# Side-chain replacements in a nanobody against an ANTAR domain-containing protein

An aspartate projects from a helix of the target, an ANTAR domain-containing protein from Nocardiaceae, and meets the starting nanobody through both hydrogen bonds and a salt bridge. Beside it lies a nonpolar surface bordered by a histidine and several arginines.

Target sequence: MTAANGTHSGLPDDVQRALSQRAPIEQAKGMLMAIHRISADAAFGLLVDRSQGTNRKLRDIAQELVDRASTER

Starting nanobody: QLQLVESGGGLVQAGGSLRLSCTASGSYNMIGWFRQGPGKEREFVAYIAARSGKTYYADSVKGRFTISRDNAKNTLYLQMNSLKSEDTAVYYCAALEILGGVVRIVWGKGTRVTVSS

Computed backbone of the complex, before any changes:
Amino acid sequence: MTAANGTHSGLPDDVQRALSQRAPIEQAKGMLMAIHRISADAAFGLLVDRSQGTNRKLRDIAQELVDRASTER
Amino acid sequence: QLQLVESGGGLVQAGGSLRLSCTASGSYNMIGWFRQGPGKEREFVAYIAARSGKTYYADSVKGRFTISRDNAKNTLYLQMNSLKSEDTAVYYCAALEILGGVVRIVWGKGTRVTVSS
Repeated sequence: MTAANGTHSGLPDDVQRALSQRAPIEQAKGMLMAIHRISADAAFGLLVDRSQGTNRKLRDIAQELVDRASTER
Repeated sequence: QLQLVESGGGLVQAGGSLRLSCTASGSYNMIGWFRQGPGKEREFVAYIAARSGKTYYADSVKGRFTISRDNAKNTLYLQMNSLKSEDTAVYYCAALEILGGVVRIVWGKGTRVTVSS
């Protein structure tokens, strides 16, 4: 496991931004694969199709799915 | 309200071919096929994205199955070639749409495909 030093969480801002920008898309893909049992490529394709159809950024589509799932209880 | 109607299932010998159809009464982001074999879980077969037309296949069917769409008829096709006994299943047309942060999935009633040896 390549872990950051446990006493410090301050990765450079550009690294943290890159990681945080990719996490919602990967989280949404994982949700779609688990819930709907489609491939990773198909899950990504679903997000892209919605993004194109609404002219919204892919990350924003993905984040909305993730946020809705964590608040629906 | 999106509805899906499948047809084309039947009995076919191993090595043979069969073509499934699914007519959609509405719009979607992605449409395709799942299948459920005897005693097995429902599994992904193939999808096509509505806007780009990009296709996605499960590894088990690549090179043997072809998904296509006639946009004028709003009809999806699955051409199944080189059929094997393991392809025996109920095949379901399924459409997915993301709306308001929720994924909706609409299922057809299914069409049975039986591959005999």

All structures are computer models, and every binding effect is predicted from them rather than measured. Residues are numbered sequentially along each chain, not by an antibody convention. Each candidate is built on the template, meaning the best design so far.

## S52F and V102I

After S52F and V102I, the binder is predicted to bind far more loosely. In the template, Ser52 of CDR2 grazes target Asp49, and Val102 of CDR3 rests against target Arg68. The candidate cannot be placed reliably on the target, and the effects of the two replacements cannot be separated. Neither is kept.

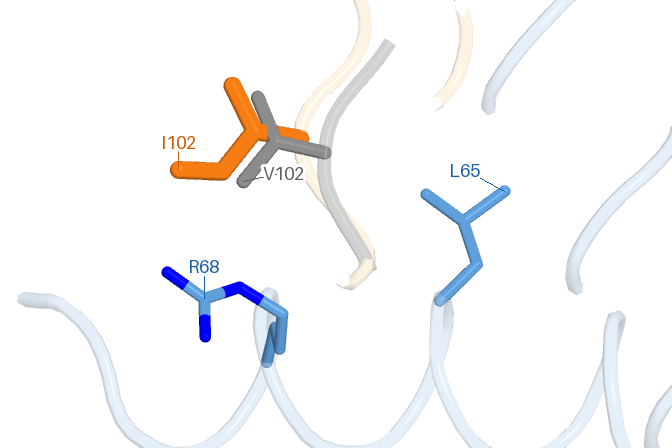
V102I with target Leu65 and Arg68, showing the old side chain in gray, the new one in orange and target residues in blue. In every panel, a dashed line is a polar contact in that particular model; the text goes by what most predictions agree on, which may be fewer bonds.

## L96I

Predicted affinity with L96I is compromised. Binder Leu96, early in CDR3, lies against target His36 and Leu46, whereas the isoleucine candidate has no dependable bound structure. The two side chains are equal in size, so branching nearer the backbone may fit this spot less well. Leu96 stays.

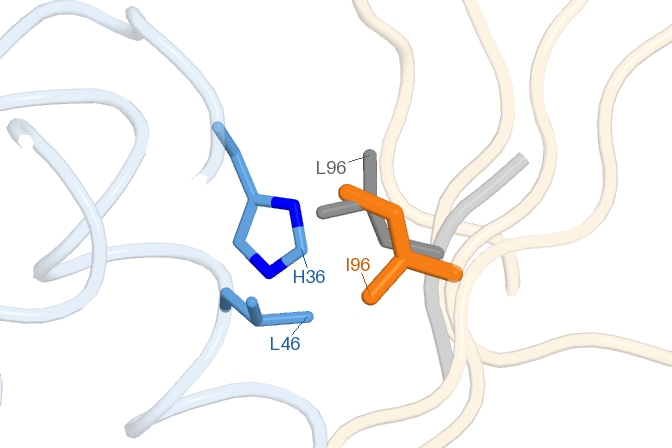
L96I with target His36 and Leu46.

## L96P

Carrying L96P, the nanobody is expected to be a much weaker binder than the template. No trustworthy complex emerges to show what becomes of the contacts with target His36 and Leu46. Proline has less reach than leucine and restricts the backbone, and either property could disturb CDR3 packing. The template is unchanged.

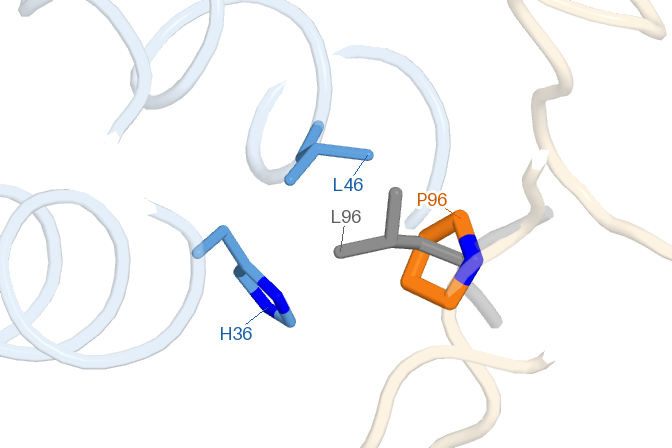
L96P with target His36 and Leu46.

## G101P

For G101P, the prediction is that binding improves. Binder Gly101 in CDR3 only skims target Glu64, Leu65 and Arg68, while proline settles against Glu64 and Arg68. Binder Ile98 also gains contact with target Ile61, although binder Val102 loses its packing against Arg68. The ring plausibly adds contact surface while stiffening a flexible turn. G101P enters the template.

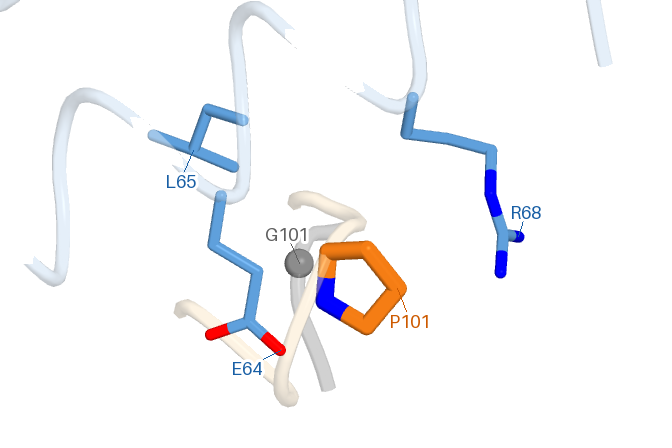
G101P with target Glu64, Leu65 and Arg68.

## L96I in the Pro101 template

Computed binding after L96I is far weaker in this background. The binder again gives up a leucine that touches target His36 and Leu46, and its placement again becomes uncertain. The repeat supports the inference that shape matters here as well as hydrophobicity. Leu96 is retained.

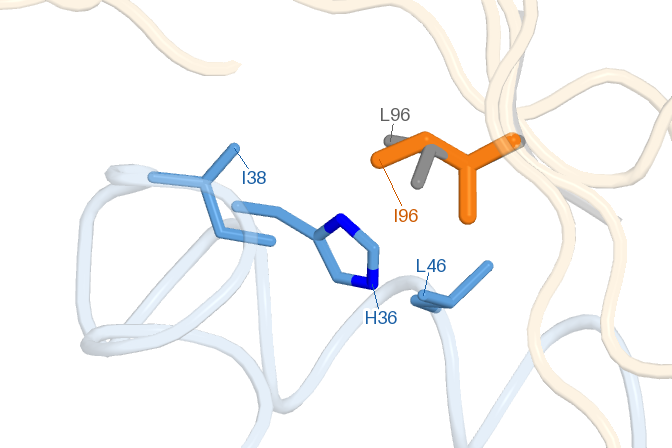
L96I with target His36, Ile38 and Leu46.

## A49R

As for A49R, the binder ends up binding much worse in the model. Binder Ala49 in CDR2 makes only glancing contact with target Asp49. Arginine could in principle pair with that carboxylate, but no reliable complex results, perhaps because the position lacks room for a long side chain. Alanine stays.

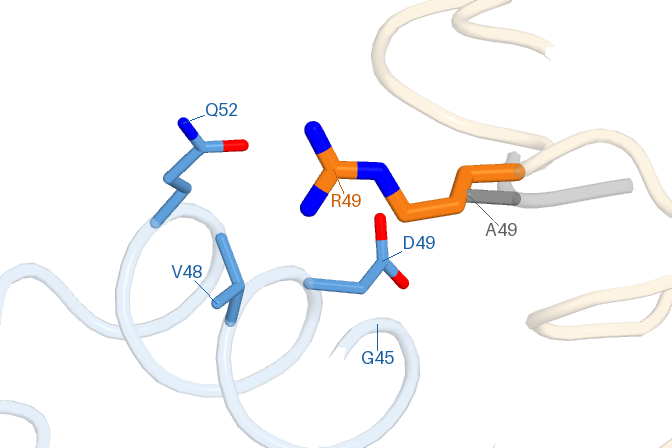
A49R with target Gly45, Val48, Asp49 and Gln52.

## I105E

After I105E, the binder is predicted to bind tighter. Binder Ile105, late in CDR3, simply leans on target His36, whereas glutamate keeps that contact and adds a hydrogen bond. A polar partner for the imidazole ring appears to outweigh the loss of packing between binder Val103 and target Leu32 and Leu65. I105E is carried forward.

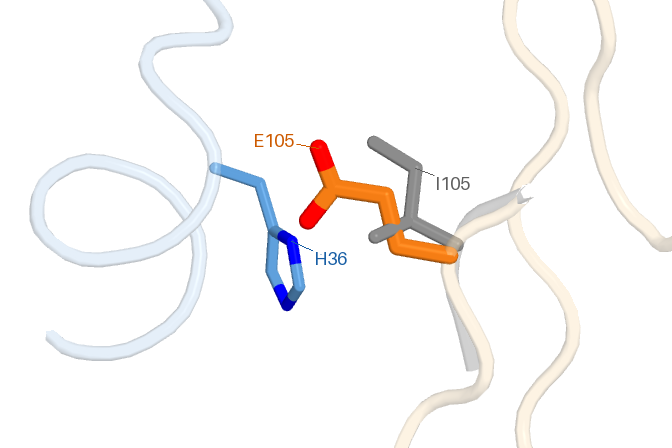
I105E with target His36.

## M30R

Modelled affinity with M30R is severely compromised. Binder Met30 in CDR1 covers target Ala42, Gly45 and Leu46, a patch with nothing to balance a charge. The candidate has no well-defined binding mode, so the cost of burying arginine there is only a likely explanation. The replacement is dropped.

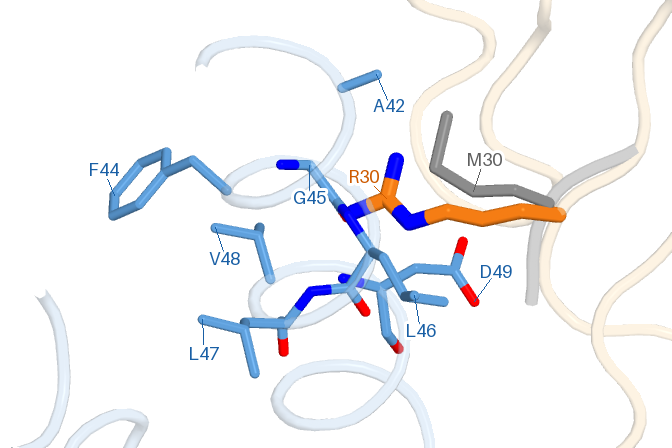
M30R, with the candidate laid onto the earlier design's pose, near target residues including Ala42, Gly45, Leu46 and Asp49.

## A50L

Carrying A50L, the nanobody is predicted to bind about as well as the template. Either residue at this CDR2 position hydrogen-bonds to target Asp49 through its backbone, which may be why a larger side chain adds nothing. A backbone hydrogen bond from binder Arg42 to target Arg37 disappears without evident cost. The template keeps Ala50.

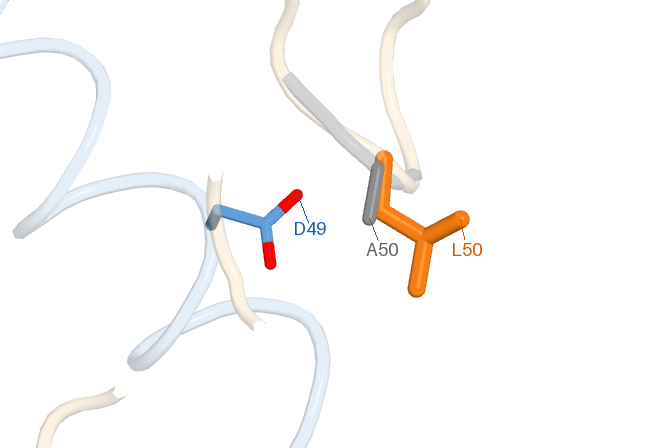
A50L with target Asp49.

## G100Y

For G100Y, computed binding deteriorates sharply. Binder Gly100 precedes the CDR3 proline and, in this template, lightly brushes target Arg50, Glu64 and Leu65. With tyrosine, the bound arrangement is unresolved. The turn may need glycine's backbone freedom or its small size, and Gly100 stays.

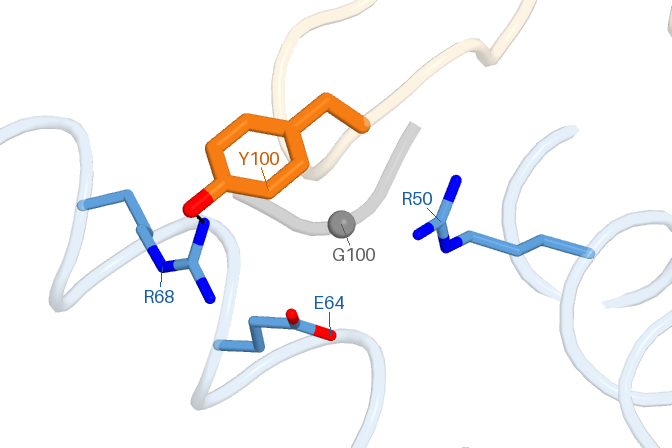
G100Y with target Arg50, Glu64 and Arg68.

## G100W

Predicted binding after G100W is much weaker. Glycine's faint contacts with target Arg50, Glu64 and Leu65 again give way to an uncertain complex. Both aromatic results suggest that sparse contact need not mean spare room, although small replacements are untested. The template is unchanged.

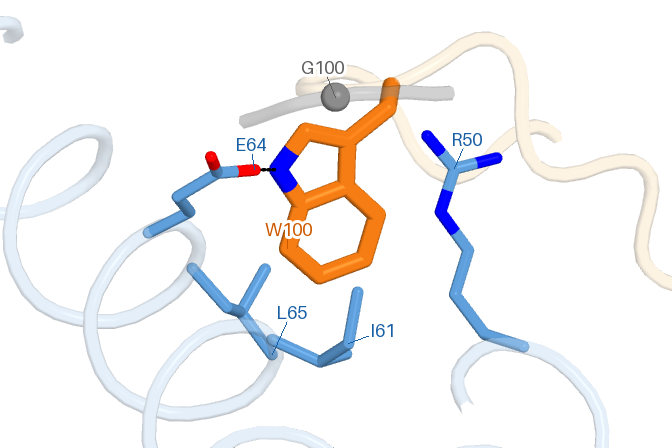
G100W with target Arg50, Ile61, Glu64 and Leu65.

## Y28K

As for Y28K, the binder is expected to bind far worse. Binder Tyr28 in CDR1 scarcely reaches target Asp49, and lysine makes no consistent contact with the target. These contacts do not explain so large an effect. Tyr28 is retained.

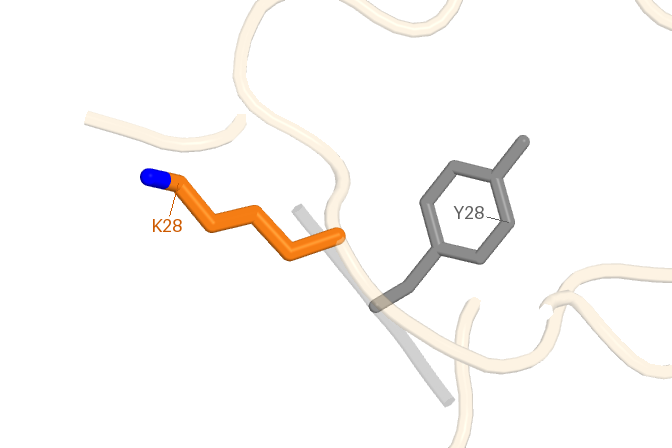
Y28K, with the old binder laid onto the new pose and no target residue close enough to be drawn.

## M30L and V102F

After M30L and V102F, the binder is predicted to bind tighter. Binder Leu30 keeps methionine's contacts with target Ala42 and Leu46 but not Gly45. Binder Phe102 lies against target Arg68, where valine only grazes Leu65 and Arg68. Elsewhere, binder Arg42 loses its backbone hydrogen bond to target Arg37, and binder Phe44 leaves target Ile38.

Leucine preserves a nonpolar contact with a less flexible side chain, and aromatic rings often pair well with arginine. Either could contribute, but neither is tested alone. Both join the template.

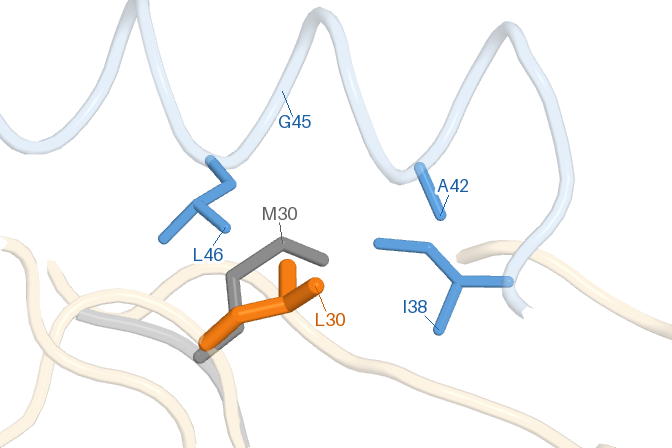
M30L with target Ile38, Ala42, Gly45 and Leu46.

## V103T

Predicted affinity with V103T is improved. Binder Val103 in CDR3 rests only against target His36, while threonine touches Leu32, Ile35 and His36 and hydrogen-bonds to the histidine. Threonine resembles valine in shape but carries a hydroxyl, which seems to suit a polar ring among aliphatic neighbours.

Other contacts shift as well. Binder Arg42 gains a hydrogen bond to the target His36 backbone and contact with target Arg37, and binder Phe44 returns to target Ile38. Binder Phe34 leaves target Arg37 and Ile38, and binder Glu105 loses its packing against His36. V103T is kept.

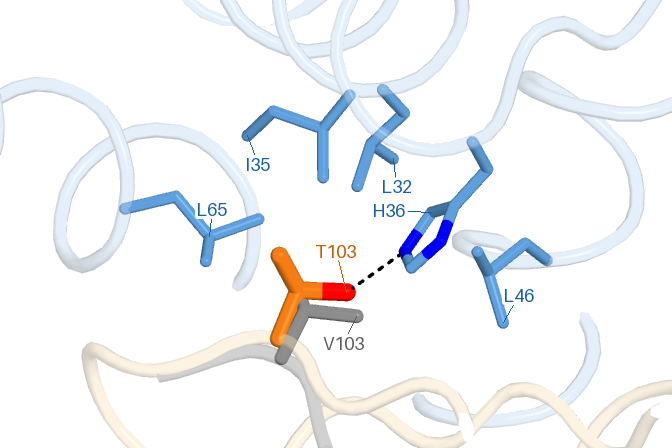
V103T with target Leu32, Ile35, His36, Leu46 and Leu65.

## R51S

Carrying R51S, the nanobody is modelled as a far weaker binder than the template. Binder Arg51 in CDR2 forms a salt bridge with target Asp49 and lies along Asp49, Gln52 and Gly53. Serine keeps the backbone hydrogen bond to Asp49 and adds another hydrogen bond, but loses the salt bridge and the packing. Binder Arg42 and Phe44 also lose their newly gained contacts. A short neutral side chain apparently cannot replace arginine's charge and reach, and Arg51 stays.

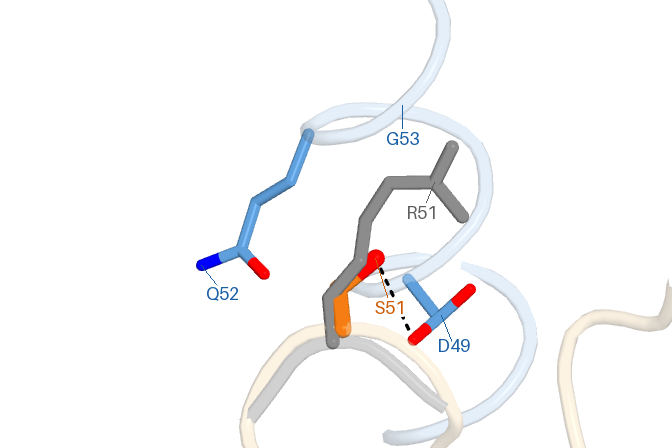
R51S with target Asp49, Gln52 and Gly53.

## L30F

For L30F, predicted binding deteriorates greatly. Binder Phe30 touches target Gly45 as well as leucine's partners, Ala42 and Leu46, and binder Glu105 regains packing against target His36. However, binder Asn29 loses contact with target Arg50, and binder Arg42 parts from target His36 and Arg37. The rigid ring may be too bulky to fit without shifting the rest of the interface. Leu30 is retained.

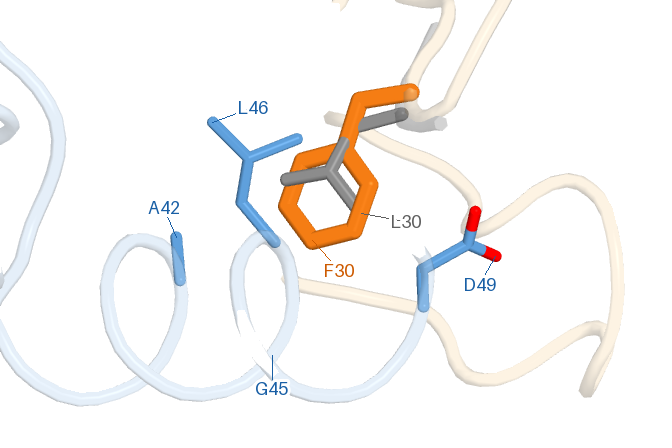
L30F with target Ala42, Gly45, Leu46 and Asp49.

## R51Y and P101N

Computed binding after R51Y and P101N is far weaker. Binder Tyr51 keeps the backbone hydrogen bond to target Asp49 and contact with Asp49 and Gly53, but loses the salt bridge and the contact with Gln52. Binder Asn101 finds no lasting partner where proline meets target Glu64 and Arg68.

Binder Phe34, Tyr47 and Ala49 gain contacts with target Ile38, Ala42 and Asp49, respectively, while binder Asn29 loses packing against Asp49 and binder Arg42 leaves target His36 and Arg37. Earlier candidates make both replacements plausible causes, but their shares are unknown. Neither is kept.

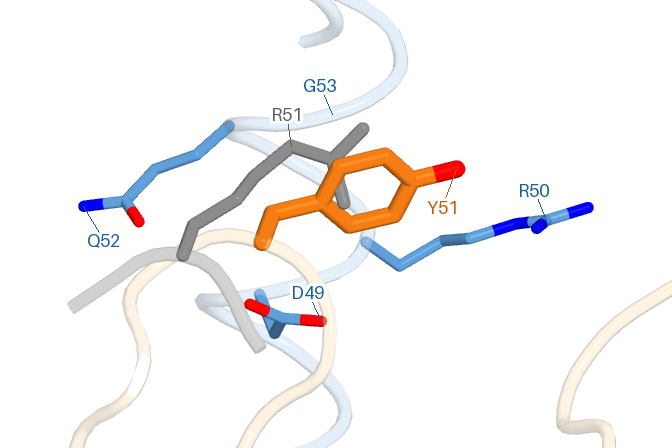
R51Y with target Asp49, Arg50, Gln52 and Gly53.

## The design with M30L, G101P, V102F, V103T and I105E

The best design overall carries these five replacements. It is predicted to bind far better than the starting nanobody, and its interface is modelled with confidence.

Final sequence: QLQLVESGGGLVQAGGSLRLSCTASGSYNLIGWFRQGPGKEREFVAYIAARSGKTYYADSVKGRFTISRDNAKNTLYLQMNSLKSEDTAVYYCAALEILGPFTREVWGKGTRVTVSS

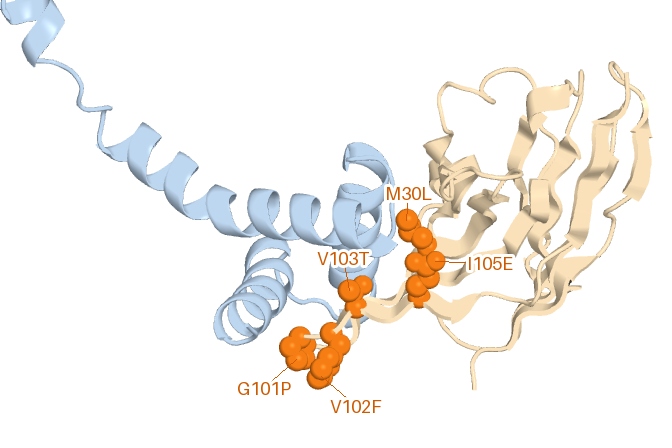
The whole final complex, with the target in pale blue, the binder in pale orange and side chains that differ from the start as orange spheres.

## What this target wants from a binder

At target Asp49, the predictions favor a long, positive side chain at binder position 51, supported by hydrogen bonds from binder Asn29 and the backbone of positions 50 and 51. At target His36, they favor hydrogen-bonding partners, namely binder Thr103 and Glu105, over purely aliphatic ones.

Around target Leu46, the models favor nonpolar side chains of suitable shape: leucine at binder position 96 and leucine or methionine at 30. Binder Ile98 extends this packing to target Leu47, Ile61 and Leu65, though it is never varied. Near target Glu64 and Arg68, they favor binder Gly100 followed by Pro101, with Phe102 supported only in combination with Leu30. Binder Glu41, Arg42, Phe44 and Tyr47, also unvaried, hold the target loop from Arg37 to Ser39.

The predictions argue against arginine or phenylalanine at binder position 30, isoleucine or proline at 96, large aromatics at 100 and removal of Arg51. They also disfavor lysine at 28 and arginine at 49, so a binder position with little target contact is not necessarily free to change.